Target: N-acetyltransferase from Streptomyces

Target sequence: MAAAAAPAAPAPRTYGWRPPAEADRAALAERARPYVTRQADERDLPAIGRFEAEIARVSFGEDAIDDPARWESRLGRAMEKSKEGMIVAHRPGGEPVGWCWVSINQNAMTGDRYANFRSLAVSPLDNRGDVAELLLTAGLEFCLANGITEVVGRVHVGNVPMRTVYRKFGFDPTSLSMKLFLPKEREDGPR

Starting minibinder sequence: SVEKFLEGRRRFLAEHKEFLKEFNRKNPGGSATFEEFKEAESAAFDAFTERYPEYLENDVYFADQ

In silico complex, binder last:
């Protein structure tokens, strides 16, 4: 690997994203019509469980935990916490067509508060890119409303669409994840 | 589509392996800073998306990080 695993102190911070000006917010809302966002509640668990199961399946294939019921249980427990930005997109009165999930965390070593950007999913809509932007904007505004100014996301290096979204919103790479596969040895057959 | 997403991932990974080999050749012994790596990789990503704009489409689902 060419890049250093422990980079030097970063250059002075630049802000790639700020809350949109009113005109820009209105333009996004128009492009995302008829969909709007709101905080998720327990009635949304089946839909967001299905989103998470699909994300897992796309990300990990046959190895994924893709059971929506298991995801519903995990998401329900997360929803009880005040530090979860769980946001759905929907037609007014309709079922969720997308969602995003941010979690407010605290670094155990420093005490610094930050947010993990955990999930973003949108159903196949004609304007799904605009709905995704609407959801991510809402998630970042949740972070700001909670006094959070550091948002961390991970993305597979080959996830071209999500990398493009992250770059559009000003996320900047800060570290590399490294993976090594080891051989699996078997001395005996099944018992 | 999920299939187009996976095709793009496979194609990008192939180019990324070559990018890393070339970057390491040019910067032996960890001589590059992380900022230099970021700039080079960002340029490679931009070049990839310019050659294959079909992989930029926001699909039905964004894969979880």
């Amino acid at each position: 690997m060419a890049a250093a695993a422990a980079p030097a102190a970063p250059a002075p911070r630049t802000y790639g994203w700020r809350p949109p000006a009113e005109a820009d917010r209105a333009a996004l809302a128009e492009r995302a019509r008829p969909y709007v966002t709101r905080q998720a509640d327990e009635r949304d668990l089946p839909a967001i469980g299905r989103f998470e199961a699909e994300i897992a399946r796309v990300s990990f294939g046959e190895d994924a935990i893709d059971d929506p019921a298991r995801w519903e249980s995990r998401l329900g427990r997360a929803m009880e916490k005040s530090k979860e930005g769980m946001i759905v997109a929907h037609r007014p009165g309709g079922e969720p067509v997308g969602w995003c999930w941010v979690s407010i965390n605290q670094n155990a070593m420093t005490g610094d508060r930050y947010a993990n950007f955990r999930s973003l999913a949108v159903s196949p809509l004609d304007n799904r890119g605009d709905v995704a932007e609407l959801l991510l904007t809402a998630g970042l505004e949740f972070c700001l409303a909670n006094g959070i100014t550091e948002v961390v996301g991970r993305v597979h290096v080959g996830n071209v669409p999500m990398r493009t979204v992250y770059r559009k919103f000003g996320f900047d790479p800060t570290s590399l994840s490294m993976k090594l596969f080891l051989p699996k040895e078997r001395e005996d057959g099944p018992r | 589509s999920v299939e187009k997403f996976l095709e793009g991932r496979r194609r990008f990974l192939a180019e990324h392996k070559e990018f890393l080999k070339e970057f390491n050749r040019k910067n032996p012994g960890g001589s590059a800073t992380f900022e230099e790596f970021k700039e080079a990789e960002s340029a490679a990503f931009d070049a990839f998306t310019e050659r294959y704009p079909e992989y930029l489409e926001n699909d039905v689902y964004f894969a979880d990080q």

All structures and binding changes described here were computed predictions, not laboratory measurements.

## Design 1: S42R, N58Q

With S42R and N58Q, predicted binding was about unchanged. Binder S42, in helix 2, had hydrogen-bonded to target R167. Arginine lay against that residue instead, but brought two positive charges together, so the effects may have cancelled. Loop position 58 only grazed the target either way. The starting design remained the baseline.

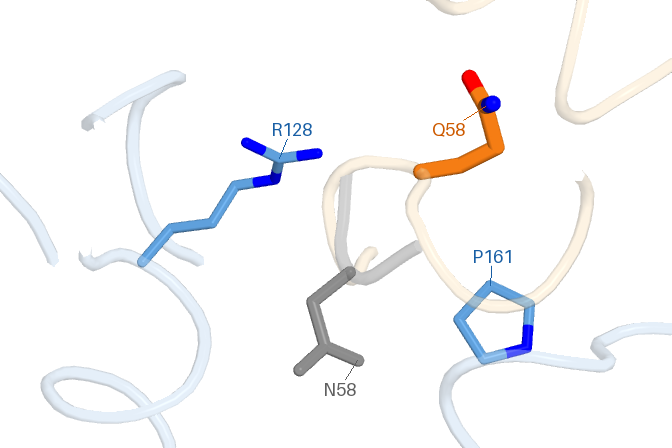
N58Q near target R128 and P161, with the old binder superimposed on the new pose (old side chain gray, new orange, target blue). These views use one predicted model apiece and draw its polar contacts as dashes; the text counts only contacts that most of the models share.

## Design 2: S42W, A63G

S42W and A63G were predicted to strengthen binding and were carried forward. Tryptophan traded serine's hydrogen bond for packing against target R163, R167 and P173, plausibly because a broad, uncharged ring suits arginine and proline surfaces. In the binder's strand, A63 had made no stable contact, while glycine brushed target R118–L120. Neither edit was tested alone.

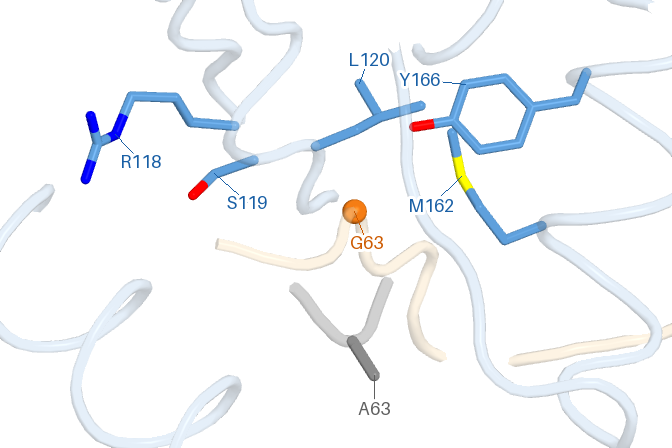
A63G beside target R118–L120, M162 and Y166, with the old binder superimposed on the new pose.

## Design 3: L56V

L56V, in helix 3, scored about level with the baseline and was not kept. Leucine and the shorter valine both rested on target T164. A few contacts appeared elsewhere, including binder F12 with target V160, without a clear predicted benefit.

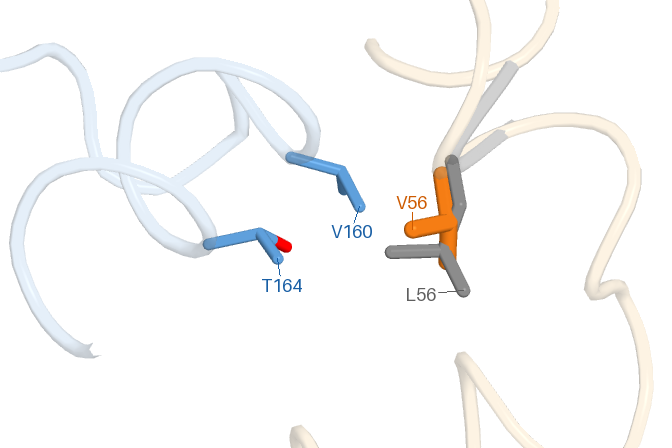
L56V with target V160 and T164.

## Design 4: R9A, E50V, G63P

The combination of R9A, E50V and G63P was predicted to bind worse and was dropped. In helix 1, alanine still touched target G158 but lost arginine's packing on target H156 and its hydrogen bond to the target V58 backbone. Proline, which fits strands poorly, kept only a faint contact with target R118. Position 50 stayed clear of the interface, making the other two edits likelier causes.

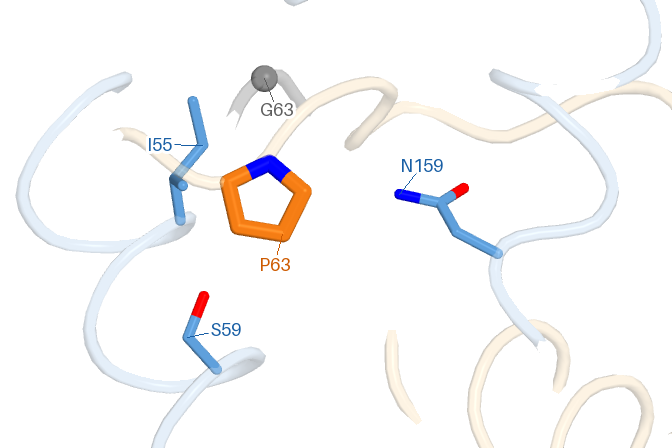
G63P near target I55, S59 and N159, with the old binder superimposed on the new pose.

## Design 5: H16R, Y55E, F62Y

H16R, Y55E and F62Y gave a better predicted binder, which became the baseline. Binder F62 had lain against target I55 and V58. Tyrosine kept the backbone pairing with target L120 but settled among F117–L120, R154, V155, M162 and Y166, hydrogen-bonding to Y166 and the backbones of F117 and R154. A pocket offering both packing and polar partners should suit a ring with a hydroxyl.

Binder R16 retained histidine's contact with target V157, though near the positive R163, and position 55 remained peripheral. F62Y was the likeliest contributor, but was not isolated.

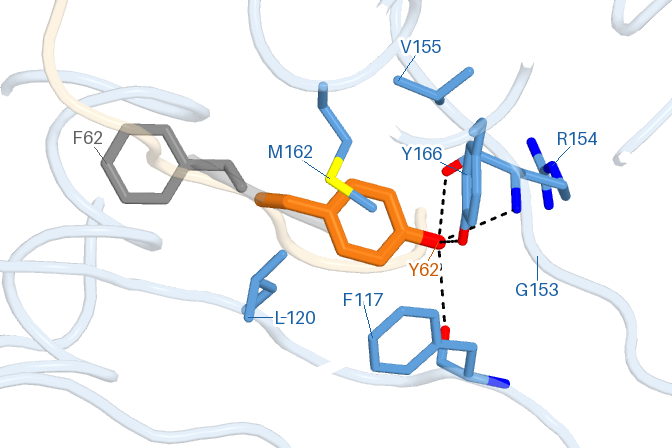
F62Y among target F117, L120, G153–V155, M162 and Y166.

## Design 6: F12Y, F48H, G63D

F12Y, F48H and G63D were predicted to weaken binding and were discarded. Y12 kept phenylalanine's contacts in helix 1 and added a hydrogen bond to target R163, while the more polar H48 nearly lost target V160. D63 hydrogen-bonded to target S59 and H156, but binder Y62 lost its packing on target V155 and M162. The new bonds may not have repaid the lost hydrophobic contact.

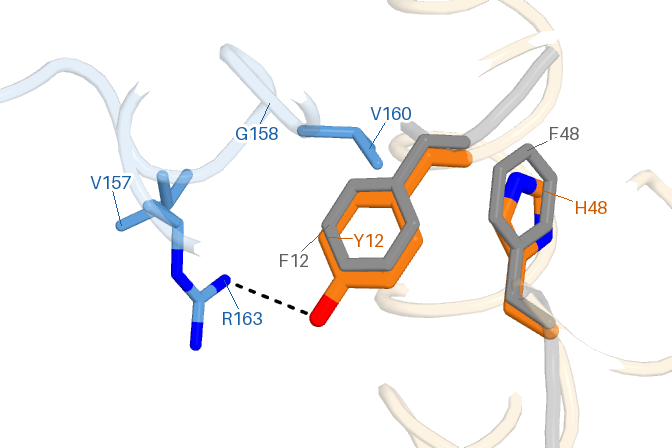
F12Y and F48H around target V157, G158, V160 and R163.

## Design 7: F12Y, R16A, Q65N

The design with F12Y, R16A and Q65N was inferior by the score, so the baseline stood. Y12 no longer covered target V160, and alanine was too short to reach target V157. The terminal N65 gained a backbone hydrogen bond to target R154. Thinner packing from helix 1 may have outweighed that bond and the removal of a like-charge pair.

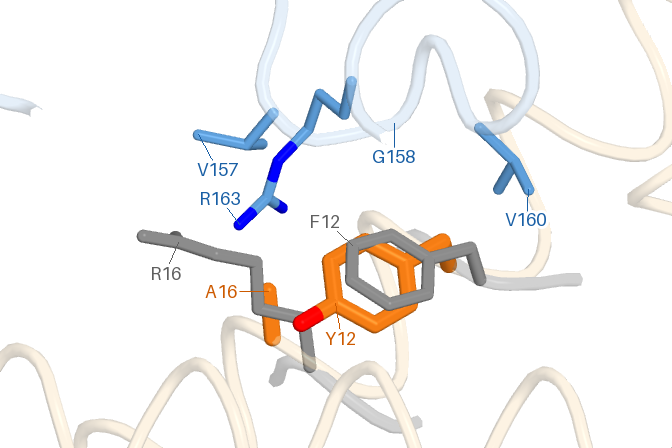
F12Y and R16A by target V157, G158, V160 and R163.

## Design 8: R16A, F48L, D59E

R16A, F48L and D59E were predicted to bind far worse and were rejected. A16 again lost target V157, and L48 lost target V160. Binder D59, in the loop before the strand, had formed a salt bridge with target R128; the longer glutamate kept the charge but not the bridge. Binder V60 also lost its backbone pairing with target V122, and binder Y62 let go of target R154, suggesting a loosened strand.

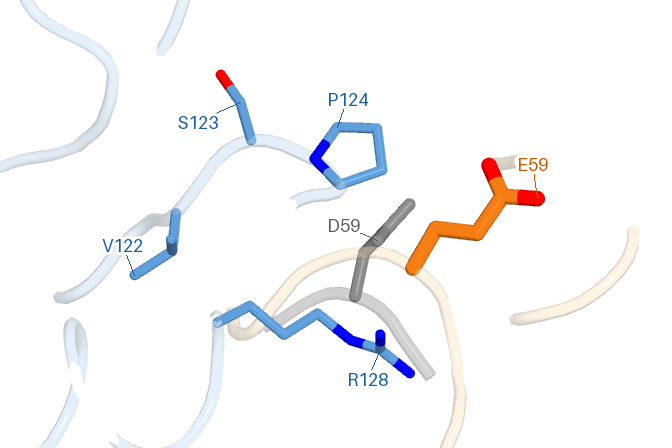
D59E near target V122–P124 and R128.

## Design 9: L56V

On the current baseline, L56V was predicted to bind better and was adopted. Valine touched target T164 just as leucine had, so local contacts did not explain the gain. Further along, binder V60 gained packing on target V122 and A132. Since this edit had been neutral in design 3, its value may have depended on the design 5 edits.

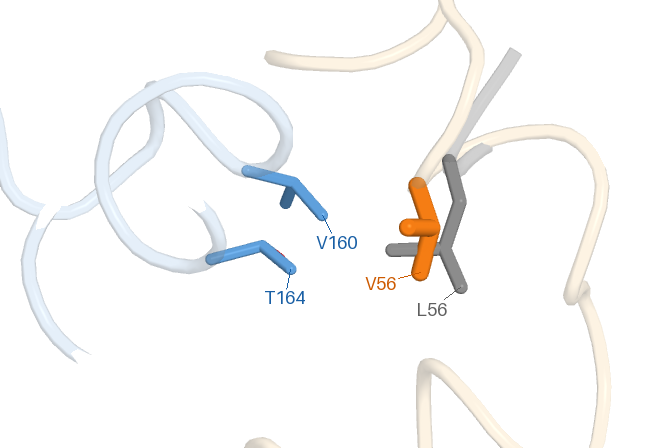
L56V next to target V160 and T164.

## Design 10: L13M, F34S, T49I

L13M, F34S and T49I made a poorer predicted binder and were not retained. Binder F34, in helix 2, had covered target P173–L176, and the small, polar serine lost that whole patch. M13 kept target H156 and swapped G158 for V157, while I49 packed on target V160, which threonine had only skimmed. Losing the ring seemed the most probable cause.

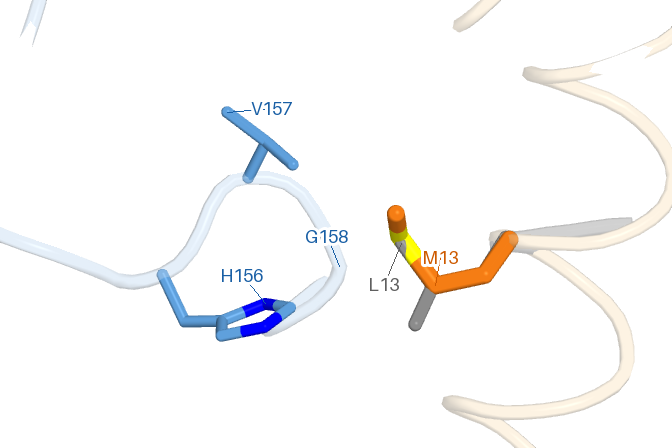
L13M alongside target H156, V157 and G158.

## Design 11: K4R, E57P

K4R and E57P were predicted to weaken binding greatly and were dropped. Binder K4 had sat near the like-charged target R128, whereas R4 made no lasting contact. P57 kept glutamate's backbone hydrogen bond to target R128, but binder V60 lost its packing on target V122 and A132. Proline may have distorted helix 3 and shifted the following strand.

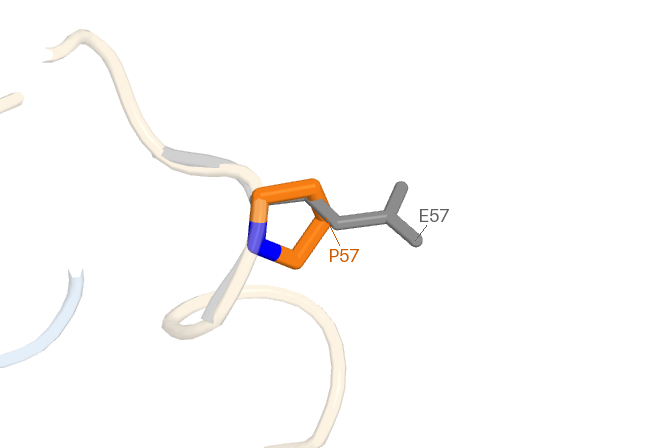
E57P, with no target residue close enough to draw.

## Design 12: F45E, E55Q

With F45E and E55Q, the design was far inferior by the score and was set aside. Binder F45, in helix 2, had packed on target V160 and R163. Glutamate formed salt bridges with target R163 and R167 but left V160, and binder W42 lost target R163. Position 55 remained marginal. Charge pairing was apparently a poor substitute for a well-fitted ring.

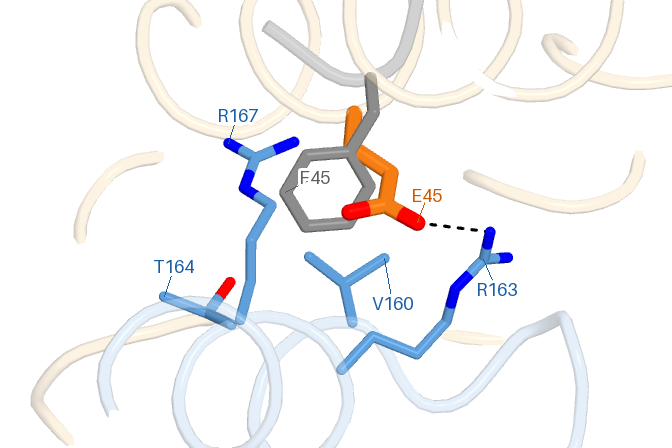
F45E facing target V160, R163, T164 and R167.

## Design 13: L6M, E57P, Q65N

L6M, E57P and Q65N yielded a much poorer predicted binder, leaving the baseline in place. Position 6 only grazed target V58 either way. P57 and N65 lost their predecessors' backbone hydrogen bonds to target R128 and R154, respectively, and binder V60 again lost its packing on target V122 and A132. The parallel with design 11 pointed to proline, though it was never tested alone.

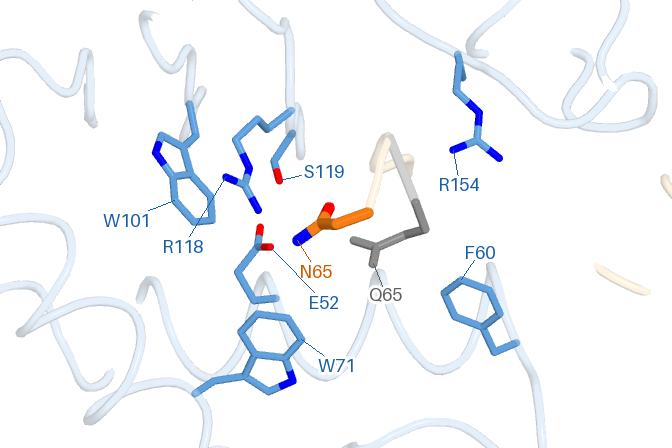
Q65N amid target E52, F60, W71, W101, R118, S119 and R154.

## Design 14: W42D, E57G

W42D and E57G were predicted to bind worse and were discarded. Aspartate exchanged tryptophan's packing on target R163, R167 and P173 for a salt bridge with R167. G57 kept the backbone bond to target R128, but glycine tends to destabilize helices. Either reduced packing or added flexibility could have been responsible.

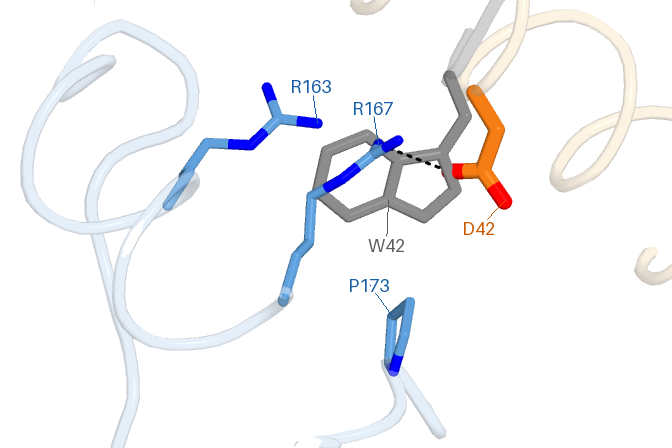
W42D near target R163, R167 and P173.

## Design 15: F45W

F45W alone was predicted to bind far worse and was not kept. Tryptophan retained phenylalanine's contacts with target V160 and R163 and added T164, while binder V60 lost target A132. These small changes did not explain so large a drop. Together with F45E, the result suggested a site sensitive to side-chain size and shape.

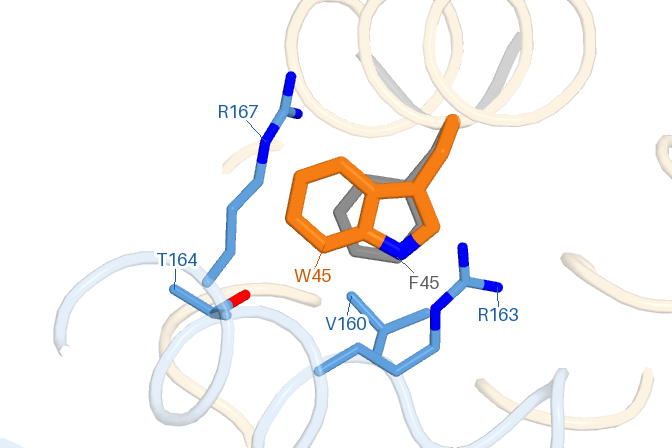
F45W against target V160, R163, T164 and R167.

## The overall best design

Design 9, carrying H16R, S42W, Y55E, L56V, F62Y and A63G, was the best. It was predicted to bind far better than the start, with a confidently modelled interface.

Final sequence: SVEKFLEGRRRFLAERKEFLKEFNRKNPGGSATFEEFKEAEWAAFDAFTERYPEEVENDVYYGDQ

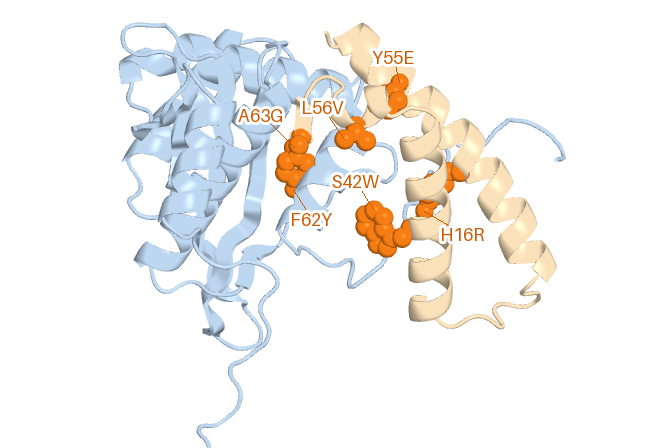
The final complex, with the target pale blue, the binder pale orange and side chains that differ from the start as orange spheres.

## What the target wants

The predictions favored a binder strand paired with target L120 and V122, with tyrosine at 62 filling the pocket by target M162 and Y166, and glycine at 63. Leading into it, they favored valine at 56, glutamate at 57 and an aspartate at 59 bridging to target R128.

On helix 2, they favored aromatic packing: F34 over target P173–L176, W42 against target R163 and R167, and F45 and F48 on target V160. Binder K38, E41 and D46 supplied salt bridges to target D172, R163 and R167, but were never varied. On helix 1, the preferred designs kept R9, F12 and a side chain at 16 long enough to reach target V157.

The predictions argued against trading rings for charged or small polar residues, enlarging F45, and placing proline or glycine at 57 or proline or aspartate at 63. Only L56V and F45W were tested singly, so the other preferences remained inferences from combined edits.